# Designing an antibody Fv against a MerR family regulator

The target is a MerR family transcriptional regulator from Bacteroidota, possibly a single domain of it. Its binding site spans helices, strands and loops, mixing nonpolar, polar and charged side chains.

Target sequence: MRDRVLVSVNEIMIHHQLDDTFINQVENYQLVSFVIKNSQKFIIADEMPRMEKIIRLHYDLDINMEGIEVIKNMLDRMEALQDEVRKLQNRLNIYE

Starting Fv: VH: EVQLVESGGGLVKPGGSLKLSCAASGFTISDYYMSWVRQTPEKRLEWVAMIELGEGETYYPDSVKGRFTISRDNAKNTLYLQMSSLRSEDTAMYYCARGPLSGLFEYWGQGTLVTVSA VL: DIQMTQSPASQSASLGESVTITCLASQTVSHSLAWYQQKPGKSPQLLIYAADFLADGVPSRFSGSGSGTKFSFKISSLQAEDFVSYYCQQRSSRPLTFGGGTKLEIK

The two are predicted to dock like this:
């Protein structure tokens, strides 16, 4: 078994007062990675910051799931660009 | 025991239509994400349709959108794929798939072969 | 659309060896990558999802790793039944896409 830290979806639902409809939509649009263990849903702990952002976008800013999917794609591209900048900065530091 | 049995494949001419069926047993199809995935003669796997839980929203890749329609009959516990305006590149083994998560294919049927040729 | 580039297309190996198969995604898929096995004449079977989570009943000699755009699938101590085809699949966004496959052949 992998040593990844898992966060129970039921615990997240209780803590953030979420319903099954929201969780099903997050899962249907594949906004975070779910894992199933003993017929229960979990989120990998490193995906919790993304889950927190999705909760805020939906409940605080009233953005529908189609809009959140667009934002997810933009965030994914930002992460890719940030990784590329980090790689380039590391290569420049070699020339010091 | 979870089983998925596809049927309705066959030989069809370009521009023709065909309706595939997937009879499900051991579970209720409306409780799961149901999909059609095809495998070409070159052994490439391609997702072609999905129907979600609840009200049953449907999703398709651009290659089949407007030509293929996924549907289910909950009373018969059966999934369908209505194919129209068929092309030679639609020739493939068509699999019915069930997943506990959207886009994850845990159970697959045996497949039904569709051949589109003049 | 996210393209999945799987390599190698084929691999020869002997019983008891280890092999590694790679998938590259054209944009990040985070951890949303699955691996399937397909025996000749059969439908695919799920082995791994969420990059490194073994599906129920899958032997521990199978493992996955990676996140973002680069993923690896490893079989340790190859058994006779392992010399079949393998596919990666991303489920981060629609359309769902698969790698081109890897056929594993016995030397």
């Amino acid at each position: 078994m992998r040593d990844r830290v898992l966060v129970s979806v039921n615990e997240i639902m209780i803590h953030h007062q979420l319903d099954d409809t929201f969780i099903n939509q997050v899962e249907n649009y594949q906004l975070v990675s779910f894992v199933i263990k003993n017929s229960q849903k979990f989120i990998i702990a490193d995906e919790m910051p993304r889950m927190e952002k999705i909760i805020r976008l939906h409940y605080d800013l009233d953005i529908n799931m189609e809009g959140i999917e667009v934002i997810k794609n933009m965030l994914d591209r930002m992460e890719a660009l940030q990784d590329e900048v980090r790689k380039l900065q590391n290569r420049l530091n070699i020339y010091e | 025991e979870v089983q998925l049995v596809e049927s309705g494949g066959g030989l069809v001419k370009p521009g023709g239509s065909l309706k595939l069926s997937c009879a499900a047993s051991g579970f209720t199809i409306s409780d799961y994400y149901m999909s059609w995935v095809r495998q070409t003669p070159e052994k490439r796997l391609e997702w072609v349709a999905m129907i979600e839980l609840g009200e049953g929203e449907t999703y398709y890749p651009d290659s089949v959108k407007g030509r293929f329609t996924i549907s289910r009959d909950n009373a018969k516990n059966t999934l369908y794929l209505q194919m129209s305006s068929l092309r030679s590149e639609d020739t493939a083994m068509y699999y019915c798939a069930r997943g506990p998560l959207s886009g994850l294919f845990e159970y697959w049927g045996q497949g039904t072969l569709v051949t589109v040729s003049a | 659309d996210i393209q999945m580039t799987q390599s190698p297309a084929s691999q020869s190996a002997s019983l008891g060896e280890s092999v590694t198969i790679t998938c590259l995604a054209s944009q990040t898929v985070s951890h949303s990558l699955a691996w399937y096995q397909q025996k000749p004449g059969k439908s695919p079977q799920l082995l791994i999802y969420a990059a490194d989570f073994l599906a129920d009943g899958v032997p521990s000699r199978f493992s996955g790793s990676g996140s973002g755009t680069k993923f690896s699938f490893k079989i340790s101590s190859l058994q006779a039944e392992d010399f079949v085809s393998y596919y990666c699949q991303q489920r981060s966004s629609r359309p769902l896409t698969f790698g081109g496959g890897t056929k594993l052949e016995i030397k």

Every structure and binding outcome here comes from computation rather than experiment. Antibody residues are marked VH or VL, and unmarked residues belong to the target. Numbering is sequential along each chain. Each candidate is built from the incumbent, the best design so far, and compared with it.

## Candidate 1

VL Asp52 lies against Arg2 and forms a salt bridge with Arg4, while VL Arg91 pairs with Glu27. Would VL Asp52 to Glu with VL Arg91 to Tyr give stronger or weaker predicted binding?

Stronger, it seems, and both mutations are kept. VL Glu52 retains the Arg4 bridge but leaves Arg2, and VL Tyr91 gives up the Glu27 bridge, only grazing Gln30. VL His31 gains packing on Glu47. These contacts do not clearly explain the gain.

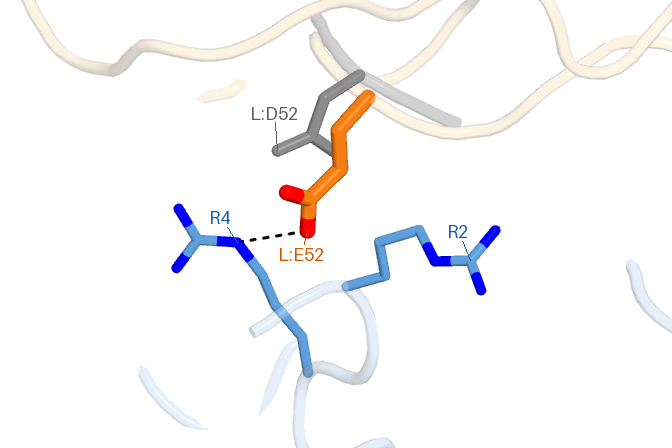
VL Asp52 to Glu beside Arg2 and Arg4, with the old side chain gray, the new one orange and target residues blue. The close-ups each come from a single predicted structure, whose polar contacts are dashed; only those that persist from model to model count as bonds in the text.

## Candidate 2

VL Ala50 lightly brushes Phe34, Val35 and Ile44. Is predicted binding lower or higher after VL Ala50 to Ser?

Much lower, and no reliable pose emerges. A hydroxyl may be costly to bury among these nonpolar residues.

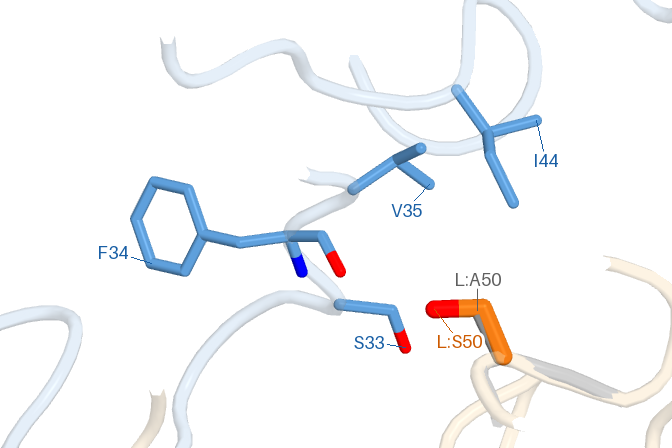
VL Ala50 to Ser, overlaid on the incumbent's pose near Phe34, Val35 and Ile44.

## Candidate 3

VH Tyr33 rests against Glu27 and Asn28. VL Tyr49, a framework residue, touches Val35 and hydrogen-bonds to the Ile36 backbone. Is the Fv improved by VH Tyr33 to Phe with VL Tyr49 to Met?

It appears not; predicted binding worsens sharply. Both replacements keep their packing, but the Ile36 bond disappears, as does one from VH Ser102 to Gln30. Packing probably cannot replace those polar links.

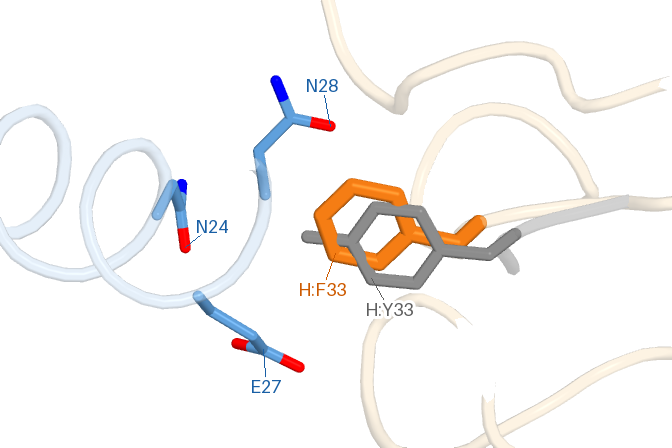
VH Tyr33 to Phe near Asn24, Glu27 and Asn28.

## Candidate 4

In CDR-H3, VH Leu101 contacts Phe34 and Ile36, while VH Ser102 hydrogen-bonds to Gln30 and the Asn28 backbone. Would VH Leu101 to Phe with VH Ser102 to Thr make a stronger or weaker binder?

Weaker, by prediction. The ring additionally reaches Val35 and Lys41, but VH Thr102 makes none of serine's hydrogen bonds. The added bulk may nudge the loop out of position.

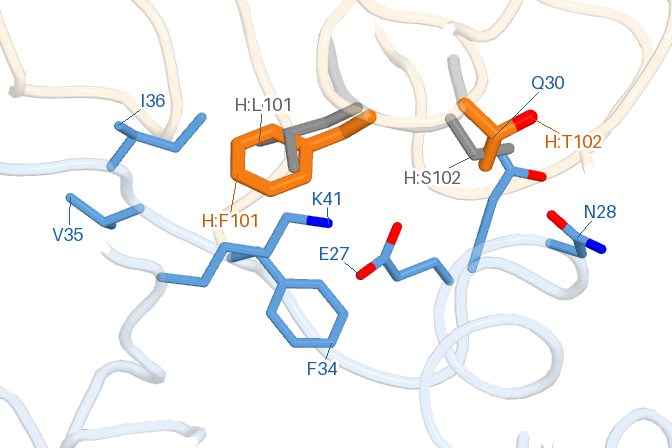
VH Leu101 to Phe and VH Ser102 to Thr near Asn28, Gln30, Phe34 and Ile36.

## Candidate 5

VH Ser102 bonds to Asn28 and Gln30, and VL Ser92 to Lys72. Is modelled binding lower or higher after VH Ser102 to Tyr with VL Ser92 to Ala?

Far lower. VH Tyr102 gains a backbone bond to Glu27 but loses serine's bonds, and VL Ala92 lets go of Lys72. Either loss could contribute.

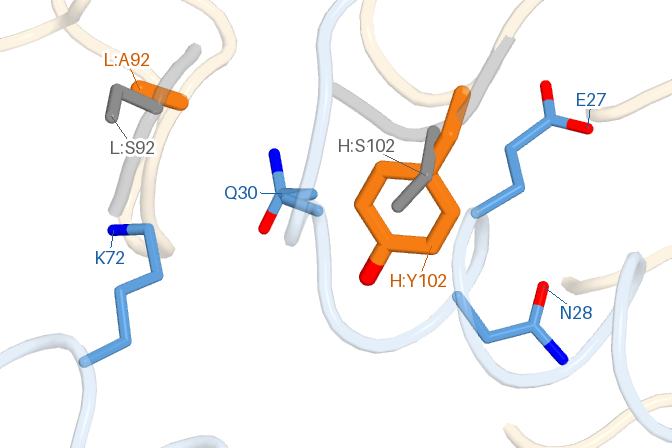
VH Ser102 to Tyr and VL Ser92 to Ala near Glu27, Asn28, Gln30 and Lys72.

## Candidate 6

VH Pro100 sits against Ile36, and VL Ser92 holds Lys72. Does VH Pro100 to Asn with VL Ser92 to Asn improve the binder?

It appears not; predicted binding falls steeply, and the pose becomes uncertain. Removing proline may loosen CDR-H3, but the two effects cannot be separated.

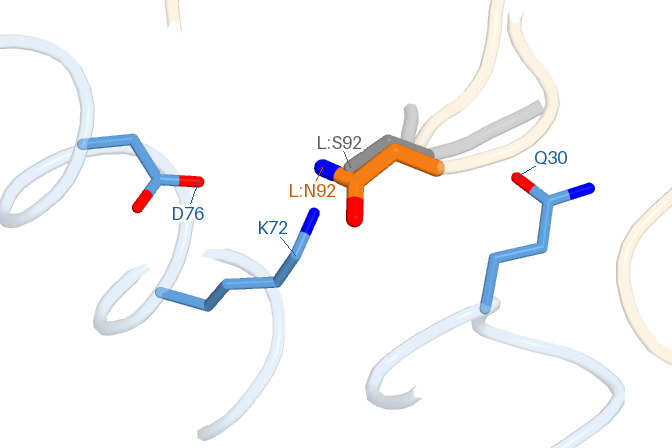
VL Ser92 to Asn, overlaid on the incumbent's pose near Gln30, Lys72 and Asp76.

## Candidate 7

VL Phe53 covers Leu6, Val35, Lys37 and Ile44, while VL Ser92 bonds to Lys72. Would VL Phe53 to Leu with VL Ser92 to Tyr strengthen or weaken predicted binding?

Weaken it greatly, it seems, leaving no dependable pose. Leucine may cover the strand surface less well, or tyrosine may crowd the space near Lys72.

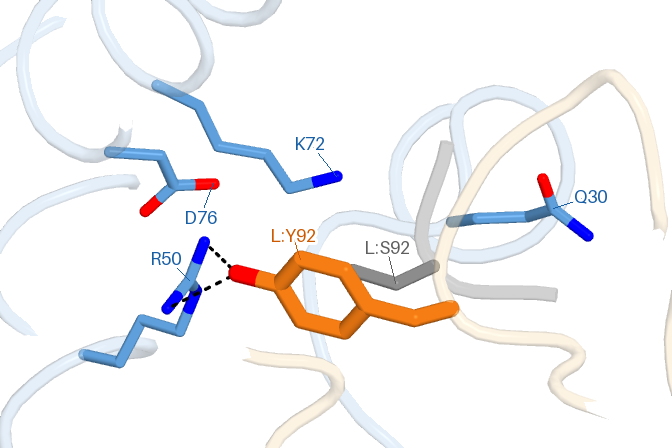
VL Ser92 to Tyr near Gln30, Arg50, Lys72 and Asp76.

## Candidate 8

In CDR-L1, VL Ser30 hydrogen-bonds to Glu47. Is expected binding lower or higher after VL Ser30 to Asp?

Much lower, and the Fv cannot be placed with confidence. Repulsion between the new carboxylate and Glu47 is a likely cause.

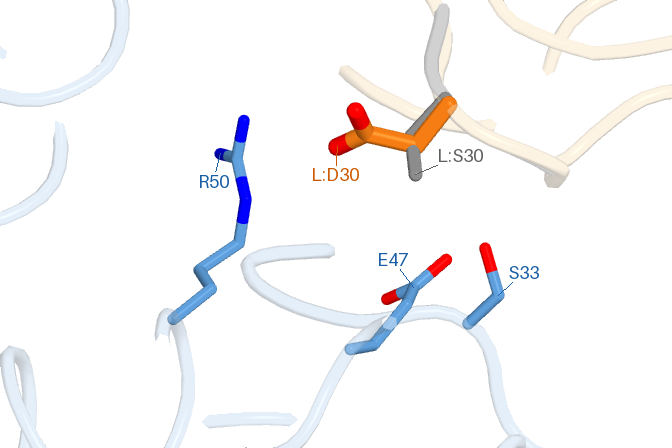
VL Ser30 to Asp, overlaid on the incumbent's pose near Ser33, Glu47 and Arg50.

## Candidate 9

The incumbent, still candidate 1, has VL Ser30 bonded to Glu47. Is it improved by VL Ser30 to Arg?

It appears so; predicted binding rises, and the mutation is kept. Arginine forms salt bridges with Glu47 and Asp76 and bonds to the Gln30 backbone. It also approaches the positive Arg50 and Lys72, and VL Ser92 loses its side-chain bond to Lys72. Pairing with the acids probably outweighs these costs, which fits aspartate's poor showing here.

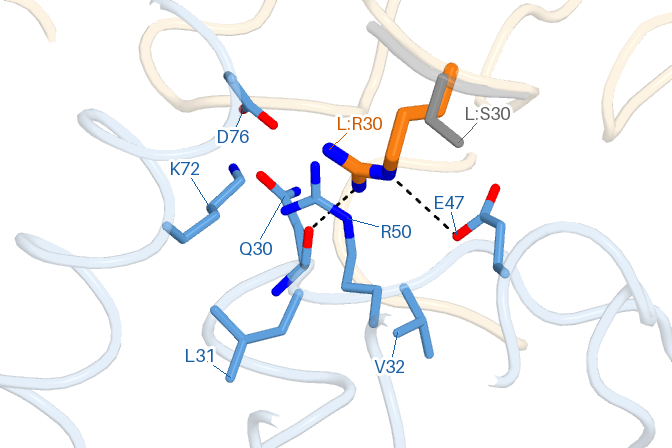
VL Ser30 to Arg near Gln30, Glu47, Arg50, Lys72 and Asp76.

## Candidate 10

VL His31 touches Arg4 and Ile44 and bonds to Ser33 and Glu47. VL Arg94 bonds to the Asn28 backbone. Would VL His31 to Tyr with VL Arg94 to Asn make a stronger or weaker candidate?

Stronger, the prediction suggests, and it becomes the incumbent. VL Tyr31 keeps histidine's packing and trades its hydrogen bonds for one to Asp46, while VL Asn94 bonds to Gln30. Tyrosine's longer reach may help, though neither mutation can be credited alone.

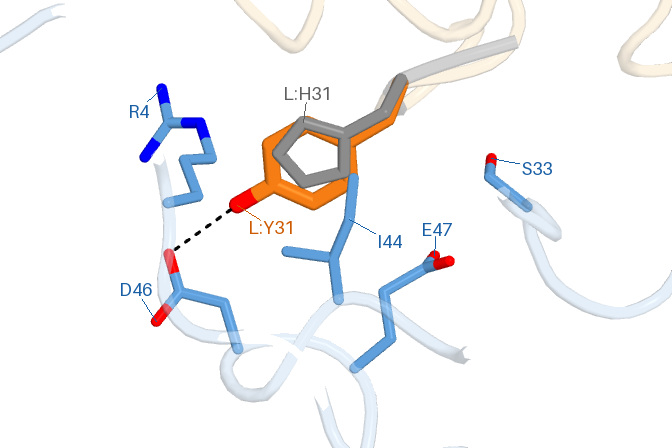
VL His31 to Tyr near Arg4, Ile44, Asp46 and Glu47.

## Candidate 11

VL Arg30 now pairs with Glu47, and VL Tyr31 spans Arg4, Ile44, Asp46 and Glu47. Is computed binding lower or higher after VL Arg30 to Ser with VL Tyr31 to His?

Far lower, with no trustworthy pose. This restores the starting CDR-L1 while retaining VL Asn94, suggesting that the incumbent relies on one or both of the replaced side chains.

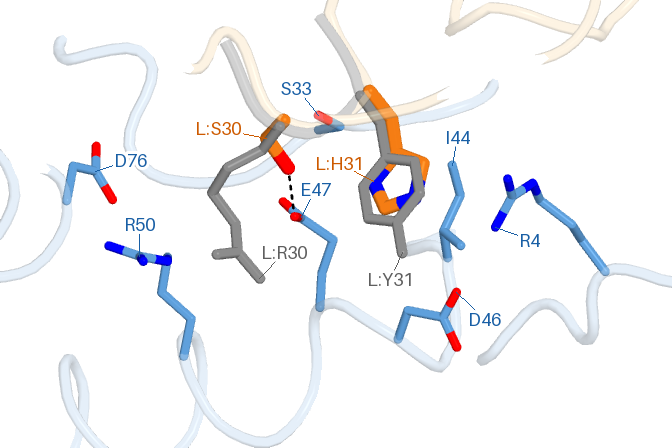
VL Arg30 to Ser and VL Tyr31 to His near Ile44, Asp46, Glu47 and Arg50.

## Candidate 12

VL Tyr31 bonds to Asp46, while VL Ser93 only skims Gln30 and Lys72. Is the Fv improved by VL Tyr31 to Phe with VL Ser93 to Tyr?

It appears not; predicted binding drops sharply. The pose shifts, leaving VL Phe31 just brushing Pro49 and VL Tyr93 against Arg2 and Arg4. The missing hydroxyl, the new bulk in CDR-L3, or both may drive the move.

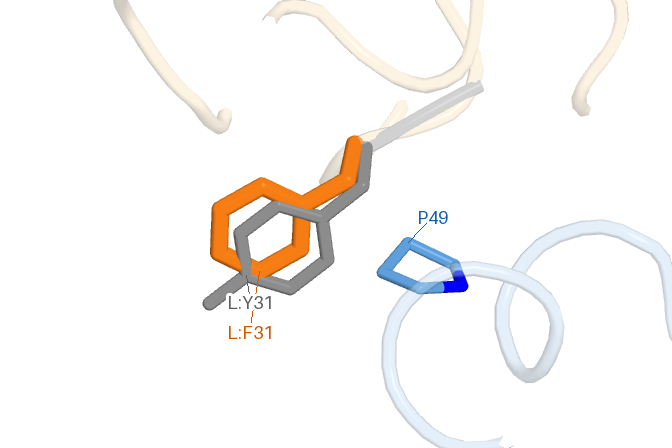
VL Tyr31 to Phe near Pro49, with the incumbent overlaid on the new pose.

## Candidate 13

VL Tyr31 lies across Arg4, Ile44, Asp46 and Glu47, and VL Ser32 bonds to Ser33 through backbone and side chain. Would VL Tyr31 to Ser with VL Ser32 to Thr give stronger or weaker modelled binding?

Much weaker, it seems. Both replacements make only glancing contact with Ser33. A new salt bridge from VL Glu52 to Arg2 apparently cannot offset the lost packing and bonds.

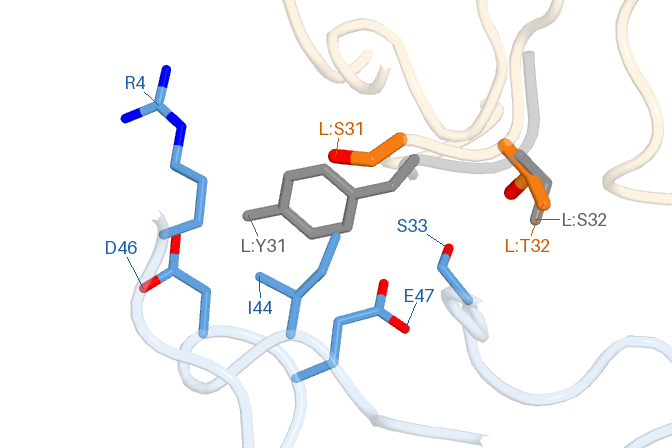
VL Tyr31 to Ser and VL Ser32 to Thr near Ser33, Ile44, Asp46 and Glu47.

## Candidate 14

VH Leu101 nestles against Glu27, Phe34 and Ile36, and VL Asn94 bonds to Gln30. Is predicted binding lower or higher after VH Leu101 to Tyr with VL Asn94 to His?

Much lower. VH Tyr101 misses Ile36, and VL His94 loses the Gln30 bond. Leucine may fit better than a ring, although both aromatic replacements come with a second mutation.

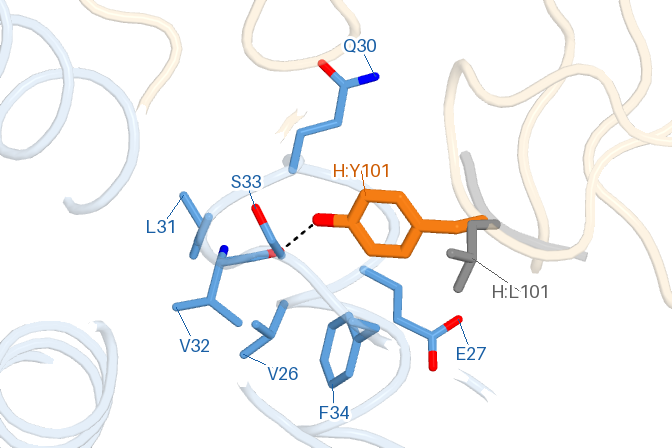
VH Leu101 to Tyr near Glu27, Gln30 and Phe34.

## Candidate 15

VL Glu52 forms a salt bridge with Arg4. Is the binder improved by VL Glu52 to Tyr?

It appears not; expected binding worsens greatly, and no convincing pose is found. Aspartate and glutamate both pair with Arg4, so losing the negative charge is the likely cause.

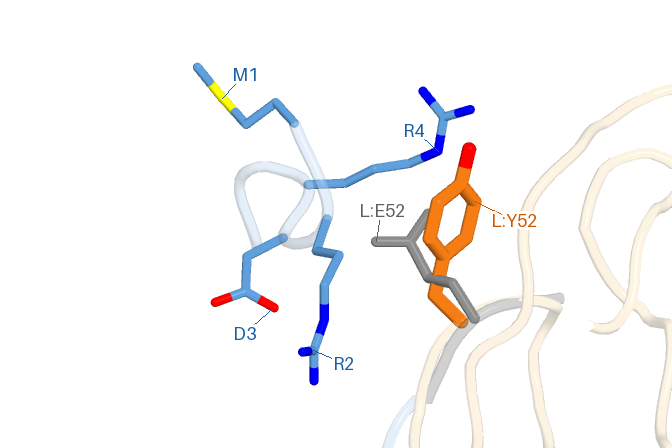
VL Glu52 to Tyr, overlaid on the incumbent's pose near Arg2, Asp3 and Arg4.

## What this target wants

Candidate 10 is the best overall, with far better predicted binding than the start and a confidently modelled interface. It carries VL Ser30 to Arg, VL His31 to Tyr, VL Asp52 to Glu, VL Arg91 to Tyr and VL Arg94 to Asn.

Final Fv: VH: EVQLVESGGGLVKPGGSLKLSCAASGFTISDYYMSWVRQTPEKRLEWVAMIELGEGETYYPDSVKGRFTISRDNAKNTLYLQMSSLRSEDTAMYYCARGPLSGLFEYWGQGTLVTVSA VL: DIQMTQSPASQSASLGESVTITCLASQTVRYSLAWYQQKPGKSPQLLIYAAEFLADGVPSRFSGSGSGTKFSFKISSLQAEDFVSYYCQQYSSNPLTFGGGTKLEIK

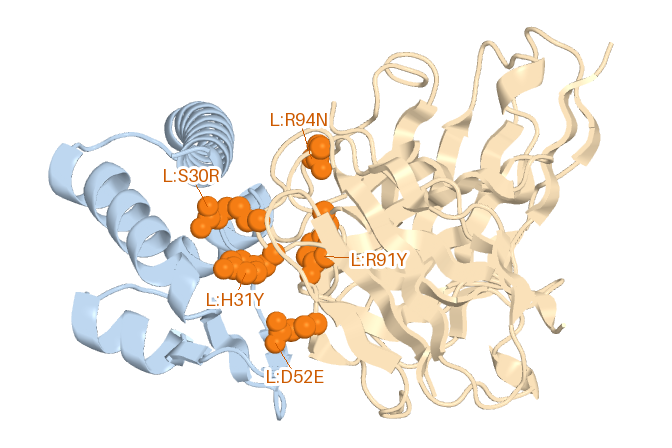
The final complex, with the target pale blue, the Fv pale orange and side chains that differ from the start as orange spheres.

Single mutations give the clearest lessons. The predictions favor a long, positive side chain at VL 30 facing Glu47, an acid at VL 52 facing Arg4, and a small nonpolar residue at VL 50.

Paired mutations support more tentative preferences. The predictions favor tyrosine at VL 31 to reach Asp46, and VL Tyr49, VL Phe53, VH Pro100 and VH Leu101 over the nonpolar surface around Val35 and Ile36. They also favor VH Tyr33 beside Asn28, and compact hydrogen-bonding residues at VH 102, VL 32, VL 92 and VL 94.

They disfavor an acid at VL 30, a hydroxyl at VL 50 and a neutral ring at VL 52. Less certainly, they also argue against extra bulk at VH 101 and VH 102 or at VL 92 through VL 94.